The starting design is a nanobody that sits across the strands of an archaeal type II toxin-antitoxin system toxin of the RelE/ParE family, reaching it with all three CDRs and part of its framework.

Target sequence: MIDKENYVVFVSRELEINFENLKENHDLYKNILKAIETLKKDPTSGIKISKKLWPKEYIKKYKITNLWKYNLFNGWRLVYTIKSDQIKIISIIIEWFNHKSYEKRFKY

Starting nanobody: EVQLVESGGGLVQAGGSLRLSCVASGIDISSSYMAWYRQPPGNERDWVATISSFGIEYADSVKGRFTVSRDNAKNTLYLQMNSLEPEDTATYYCWDALFEIWGQGTLVTVSS

Co-folded model of the target and the binder:
């Protein structure tokens, strides 16, 4: 068993800036920060999303081979994909949504 | 198309310095998880350093001698190598986590 260190990053600089701008919305910012800390300890803490539900945009743009969601407060969801190299496991945050936006993206 | 191209390798005497570049196209590296690896002749690739939005980490063997940086305007990752030793001789590669893609490599030879 390879003992790999867990990392969490944002998929883009734009998303990272959006996260930093949430500081004025304390509750969502704190909840995403807590999710990040949990994923650093266990990347599989979320719920794996079935391949039939993957947005085509994620497949085309990010070449994902897995997709996970992490439940946040008040119906918000954080979606991420897991990648690895020899010694690291990297959780890449793609988006976060309120409940309505999540259903639209995942076509309920 | 996503592509990584390393450059800046060459022959250098022990104790010398060299700066490697990794130019990215088709990807915005400004907050990406990226890494430098090296492959000594006849050996497997070894991790050298990692950069992400949370910071920079180095392998123990290069800590204090090598520095990673990036220039977001040029979409380029750098590896500054100081106090080079013969055991630093290798082909150096950059790697991107999101697309899981490698560059072609640039050879560094450190002579005694």
């Amino acid at each position: 068993m390879i003992d790999k260190e867990n990392y969490v990053v944002f998929v883009s600089r734009e998303l990272e800036i959006n996260f930093e701008n949430l500081k004025e919305n304390h509750d969502l910012y704190k909840n995403i920060l807590k999710a990040i800390e949990t994923l650093k300890k266990d990347p599989t803490s979320g719920i794996k999303i079935s391949k039939k539900l993957w947005p085509k945009e994620y497949i085309k743009k990010y070449k994902i081979t897995n997709l996970w969601k992490y439940n946040l407060f008040n119906g918000w969801r954080l979606v991420y994909t897991i990648k690895s190299d020899q010694i690291k496991i990297i959780s890449i945050i793609i988006e976060w949504f309120n409940h309505k936006s999540y259903e639209k993206r995942f076509k309920y | 198309e996503v592509q990584l191209v390393e450059s800046g390798g060459g022959l250098v005497q022990a104790g010398g310095s060299l700066r490697l570049s990794c130019v990215a196209s088709g990807i915005d590296i400004s907050s990406s998880y990226m890494a430098w690896y090296r492959q000594p002749p006849g050996n497997e690739r070894d991790w050298v350093a990692t950069i992400s939005s949370f910071g920079i980490e180095y392998a123990d063997s290069v800590k204090g001698r090598f520095t990673v940086s990036r220039d977001n305007a040029k979409n380029t990752l750098y590896l500054q190598m100081n106090s080079l030793e013969p055991e630093d001789t290798a082909t150096y590669y950059c790697w991107d986590a999101l697309f899981e893609i490698w560059g072609q490599g640039t050879l560094v030879t450190v002579s005694s």

Residues are numbered sequentially along each chain, not by an antibody scheme. The binder's CDR1 and CDR2 cover the target's Tyr7 to Val9, Arg13, Lys88 and Ile90. Framework residues Tyr37, Arg45 and Trp47 meet the target loop from Asp85 to Ile87, while CDR3 lies against target Val11, Tyr62, Lys63, Lys83 and Ile92. All structures and binding effects here are computed, not measured, and may be mistaken.

The first round makes two changes to the binder, S53P+L98I. Ser53 in CDR2 grazes target Glu16, while Leu98 in CDR3 rests against target Val11, Tyr62 and Ile92 and hydrogen-bonds through its backbone to Lys83. The variant is likely a better binder and becomes the parent sequence. Pro53 brushes target Val9 and may stiffen its loop, and Ile98 keeps all of leucine's partners. This round alone cannot divide the credit.

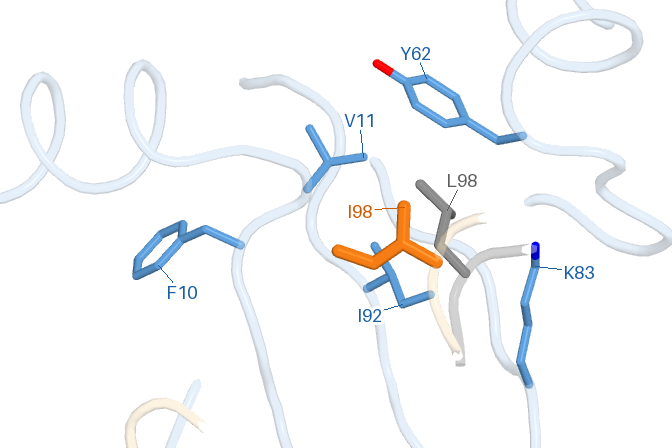
L98I beside target Val11, Tyr62, Lys83 and Ile92, with the old side chain gray, the new one orange and the target's residues blue. Here and below, any dashes link polar atoms that lie close in one sampled model; the text counts only contacts that most of the models share.

Next comes I98L, at the isoleucine lying against target Val11, Tyr62 and Ile92. Predicted affinity worsens. Leucine reaches the same residues, but the binder's Phe54 loses target Tyr7 and its Phe99 loses Lys61, while a few other contacts return. Since only position 98 differs, isoleucine itself is favored, perhaps because its branching better fits this hydrophobic patch.

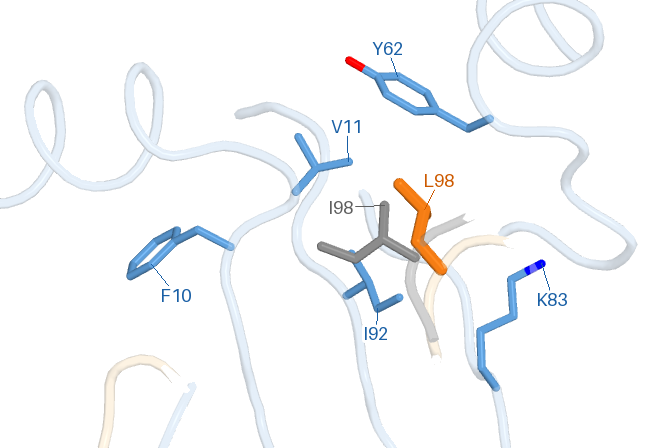
I98L with target Val11, Tyr62, Lys83 and Ile92.

Y33E replaces a CDR1 ring that leans on target Lys88 and Ile90. The modelled interaction is greatly weakened, and the variant finds no reliable placement. Glutamate probably cannot stand in for the ring's broad surface, and it would bring a negative charge near target Asp85.

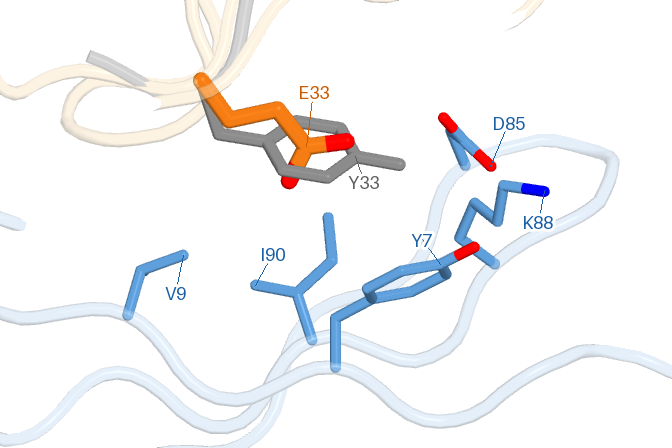
Y33E laid onto the parent's pose, with target Tyr7, Asp85, Lys88 and Ile90.

F54L+I101W alters Phe54, which covers target Tyr7 and Val8, and CDR3's Ile101, which only skims Lys63. The result is likely a poorer binder than the parent sequence. Its pose is uncertain, so the lost ring and the added bulk both remain possible causes.

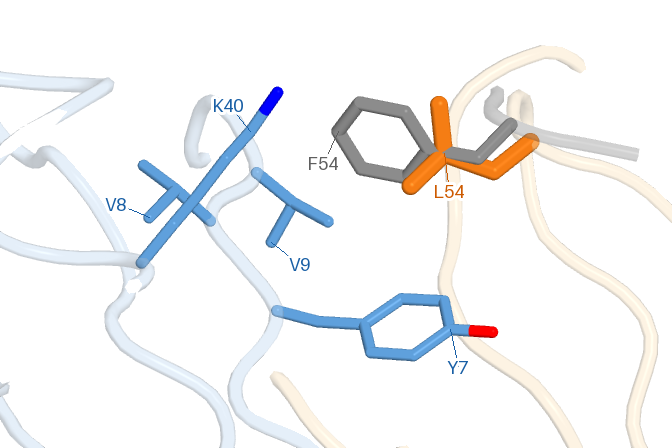
F54L with target Tyr7, Val8, Val9 and Lys40.

In S31Q+I98V, the outgoing CDR1 serine touches target Arg13 and the isoleucine occupies the patch around Val11. Computed affinity falls. Gln31 makes no lasting contact, while Val98 keeps the same partners with one carbon fewer. Either could loosen the fit.

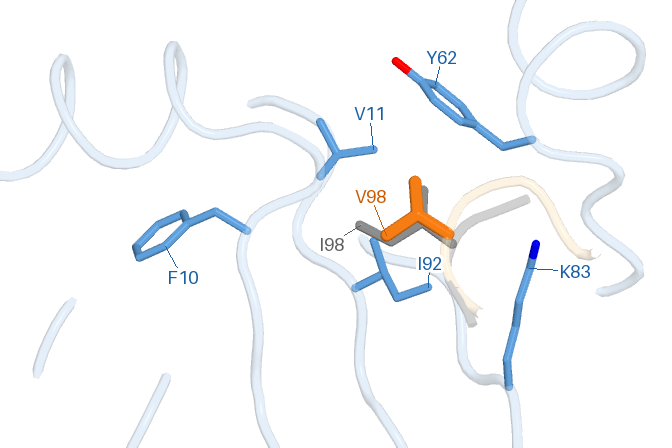
I98V with target Val11, Tyr62, Lys83 and Ile92.

Y33F+P53Y changes the tyrosine against target Lys88 and Ile90 and the proline at the edge of Val9. The predicted interaction is much weaker, with no dependable pose. The missing hydroxyl may matter, or a large ring may not fit in place of proline.

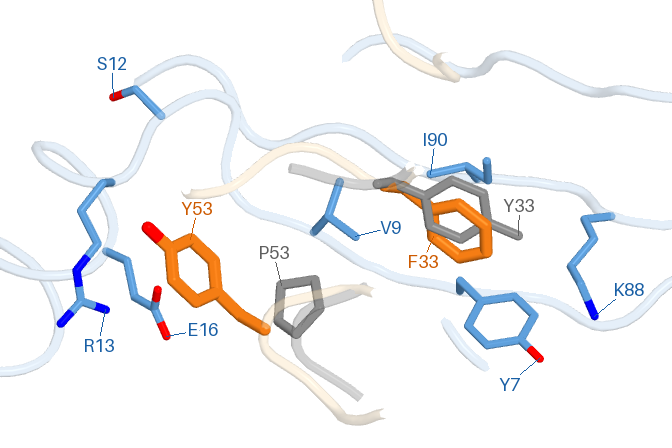
Y33F+P53Y with target Tyr7, Val9, Arg13, Glu16, Lys88 and Ile90.

F54L+E100R removes the ring over target Tyr7 and Val8, along with a CDR3 glutamate that forms a salt bridge to Lys83. This is likely a poorer binder, and its placement is unresolved. Arginine would set one positive charge beside another, although F54L could also account for the loss.

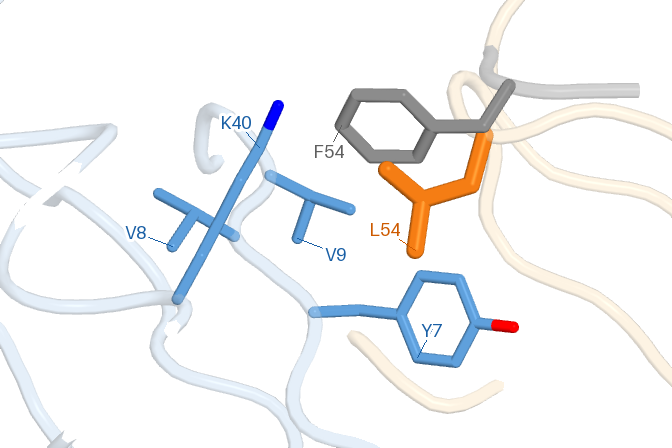
F54L laid onto the parent's pose, with target Tyr7, Val8, Val9 and Lys40.

F99D acts on a CDR3 phenylalanine lying against target Lys61 and Tyr62. Predicted affinity drops sharply, and no clear pose emerges. Despite the nearby lysine, this helical surface seems to prefer a nonpolar ring to a short acid.

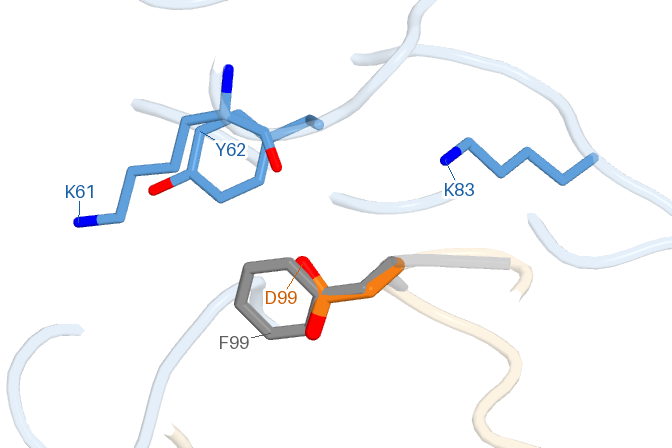
F99D laid onto the parent's pose, with target Lys61, Tyr62 and Lys83.

F54R+A97G changes the ring on target Tyr7 and Val8 and a CDR3 alanine that lightly meets Lys83, Ile90 and Ile92. The modelled interaction is roughly preserved, and the parent sequence stays. Arg54 keeps contact with target Tyr7, forms a salt bridge with Glu5 and hydrogen-bonds to the Asn6 backbone, while Gly97 remains marginal. The polar bonds may compensate for the lost ring.

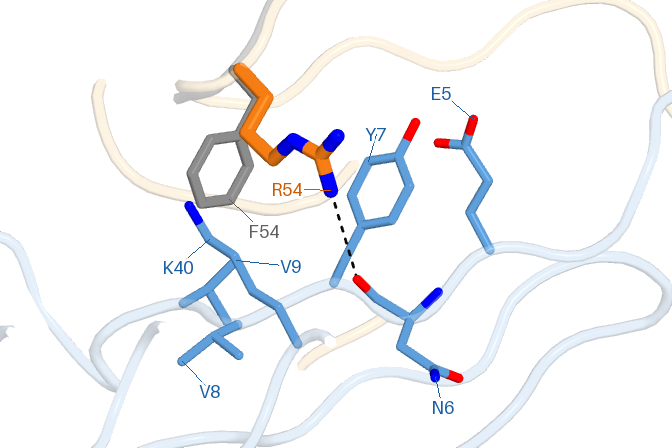
F54R with target Glu5, Asn6, Tyr7 and Val8.

S31I+E57L replaces the serine at target Arg13 and a CDR2 glutamate that hydrogen-bonds to Tyr7 and pairs with Lys88, but also lies near the like-charged Glu5. The variant is likely a far better binder and becomes the parent sequence. Ile31 spans target Ser12 and Arg13, whereas Leu57 only brushes Tyr7, Ile87 and Lys88. The binder's Tyr33 gains contact with target Tyr7 and Asp85, and its Glu100 adds a backbone hydrogen bond to Lys63. Extra nonpolar contact and relief of charge repulsion may together outweigh the lost salt bridge, but neither change is tested alone.

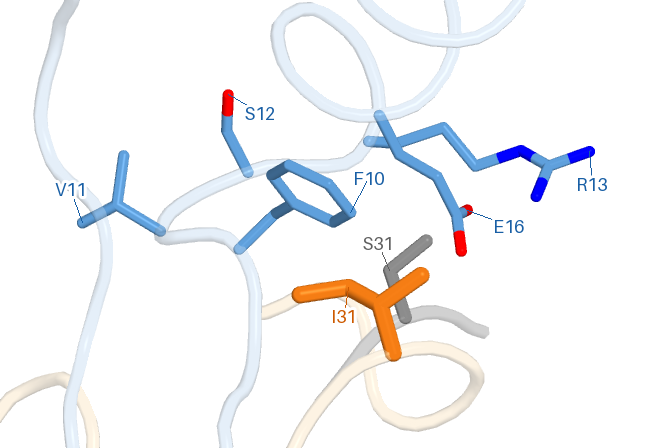
S31I with target Ser12, Arg13 and Glu16.

F54Y adds a hydroxyl to the ring covering target Tyr7 and Val8. Predicted affinity improves, and the change is carried forward. Tyr54 retains both contacts, reaches target Lys40 and hydrogen-bonds to the backbone of Val8. An exposed strand backbone offers polar partners, which probably explains why the hydroxyl helps.

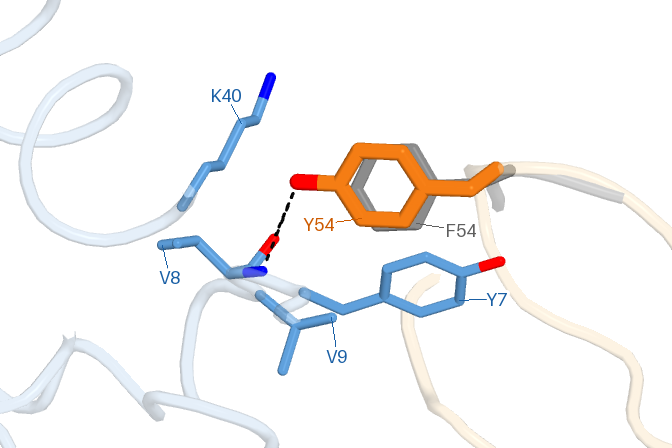
F54Y with target Tyr7, Val8, Val9 and Lys40.

S52P+F99Y alters a CDR2 serine touching target Tyr7 and the phenylalanine on Lys61 and Tyr62. The computed interaction is greatly weakened. Both new residues keep those partners, but the binder's Tyr37 loses target Asp85, hydrogen bond included, and its Tyr54 no longer rests on Val8. A second consecutive proline may distort CDR2, though the new hydroxyl cannot be excluded.

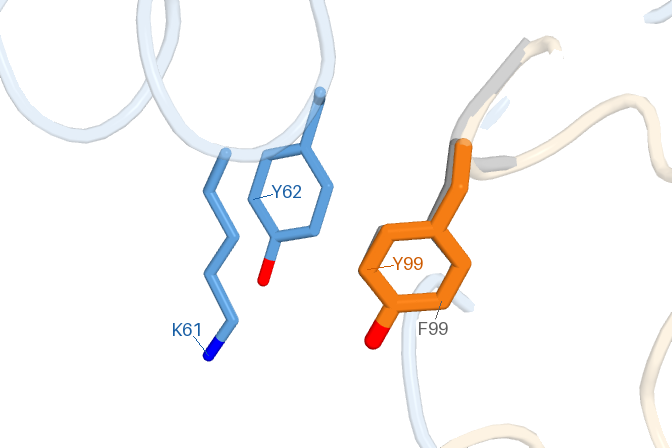
F99Y with target Lys61 and Tyr62.

I31V+Y33G trims two CDR1 residues. Ile31 touches target Ser12 and Arg13, while Tyr33 now contacts Tyr7, Lys88 and Ile90 and hydrogen-bonds to Asp85. The variant is likely a far poorer binder and lacks a credible pose. Removing the whole tyrosine side chain is the more plausible cause, though it is not isolated.

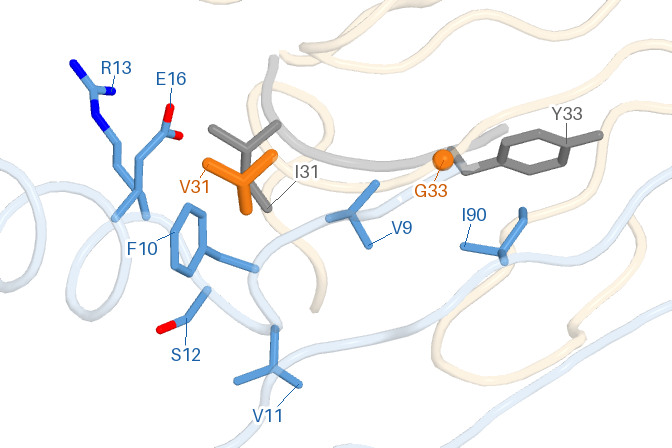
I31V+Y33G with target Val9, Ser12, Arg13 and Ile90.

P53Y+Y54P swaps the proline now settled on target Val9 with the tyrosine at Tyr7, Val8 and Lys40. Modelled affinity worsens greatly, and the placement is uncertain. Proline cannot supply the hydroxyl's hydrogen bond, and the displaced ring probably cannot recover it.

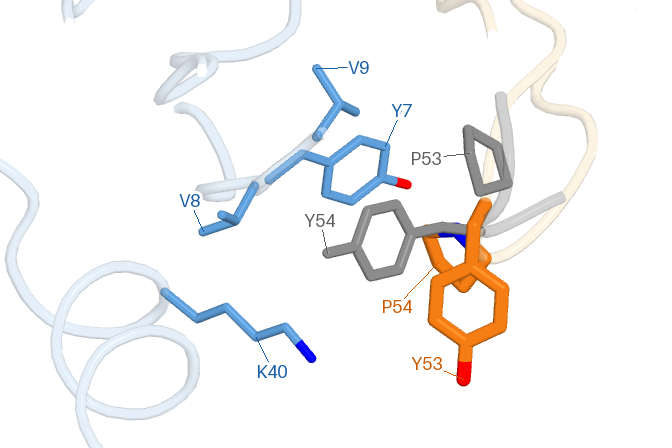
P53Y+Y54P laid onto the parent's pose, with target Tyr7, Val8, Val9 and Lys40.

I98V+E100D shortens two CDR3 side chains. Ile98 by now reaches target Val9 as well as its earlier partners, and Glu100 pairs with Lys83. The predicted interaction is weakened. Val98 loses target Val9, and Asp100 touches Lys63 and Lys83 without forming the salt bridge, suggesting that reach matters at one or both positions.

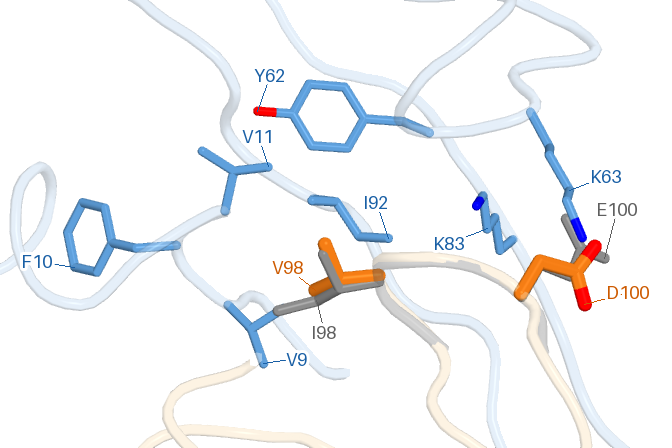
I98V+E100D with target Val9, Val11, Tyr62, Lys63, Lys83 and Ile92.

P53S+Y54F returns the proline on target Val9 and the tyrosine bonded to Val8 to their starting identities. This is likely a far poorer binder, with no settled pose. Losing the hydroxyl and loosening the loop may compound each other, but the contacts do not explain so large a drop.

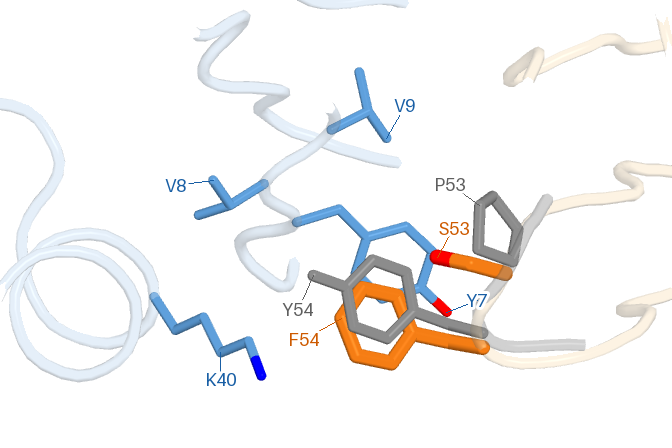
P53S+Y54F laid onto the parent's pose, with target Tyr7, Val8, Val9 and Lys40.

L57W+I98V changes the leucine skimming target Tyr7, Ile87 and Lys88 and the isoleucine in the Val11 patch. Computed affinity falls steeply. Trp57 presses against all three of leucine's neighbors, but the binder's Tyr33 loses target Tyr7, its Tyr37 loses Asp85, and Val98 again misses Val9. The bulky indole may gain its contacts by displacing more useful ones.

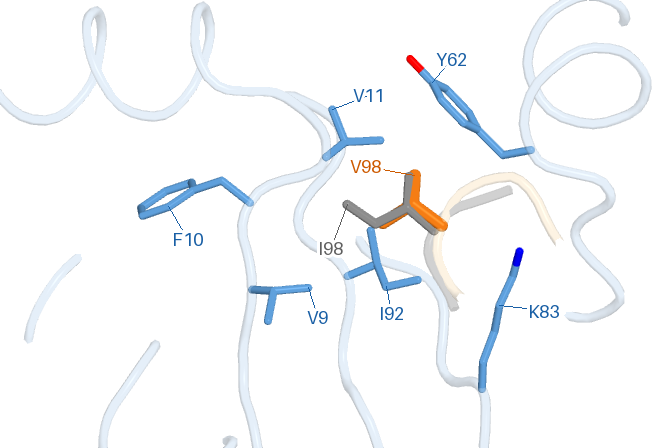
I98V with target Val9, Val11, Tyr62 and Ile92.

I31Y+I98M replaces the isoleucines at target Ser12 and Arg13 and in the Val11 patch. The modelled interaction is much weakened. Tyr31 adds target Phe10 and a hydrogen bond to Glu16, but Met98 loses Val9, and the binder's Tyr33, Trp47 and Ser52 each give up a contact. The large ring may shift the binder, or flexible methionine may fill the patch less well.

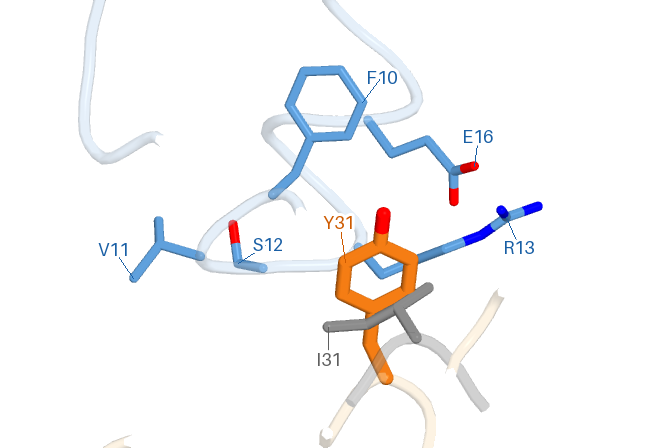
I31Y with target Phe10, Ser12, Arg13 and Glu16.

A35I enlarges a CDR1 alanine that just reaches target Asp85. The variant is likely a far poorer binder and cannot be placed reliably. Isoleucine probably crowds the acid, which hydrogen-bonds to the binder's Tyr33 and Tyr37.

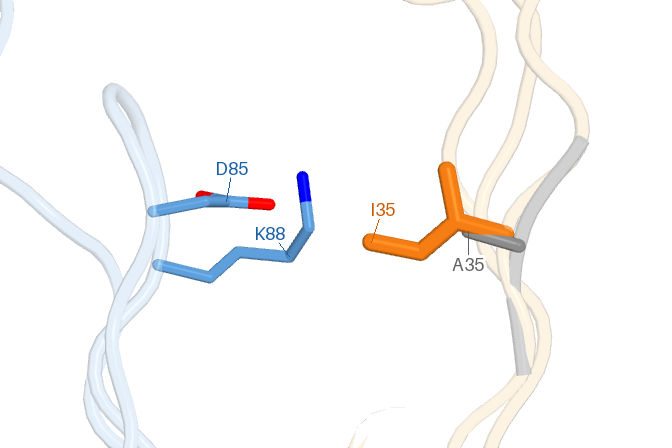
A35I with target Asp85 and Lys88.

The best design overall carries S31I+S53P+F54Y+E57L+L98I. It is predicted to bind far better than the start, with a confidently modelled interface.

Final nanobody: EVQLVESGGGLVQAGGSLRLSCVASGIDISISYMAWYRQPPGNERDWVATISPYGILYADSVKGRFTVSRDNAKNTLYLQMNSLEPEDTATYYCWDAIFEIWGQGTLVTVSS

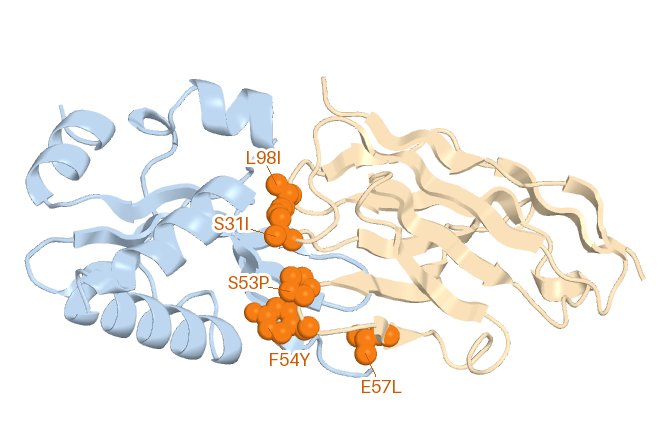
The final complex, with the target pale blue, the binder pale orange and the side chains that differ from the start as orange spheres.

The predictions favor a binder that covers the target's strands with well-fitted nonpolar side chains and secures the edges with hydrogen bonds. Binder position 98 favors isoleucine for the patch formed by target Val9, Val11, Tyr62 and Ile92, with Phe99 alongside on Lys61 and Tyr62. Binder Tyr33 and Tyr37 hold target Asp85, with a small residue at 35 between them. Position 54 favors tyrosine, which can both cover the target's Tyr7 strand and bond to its backbone. With support only from paired changes, the predictions also favor Ile31 against target Arg13, Pro53 at Val9, a medium-sized uncharged residue at 57, and a glutamate at 100 long enough to pair with Lys83.

They disfavor acids in place of the binder's rings at 33 and 99, and bulk at 35. Variants with large aromatics at 31, 53 or 57 also fare badly in the models, even when they add local contacts, though each carries a second change.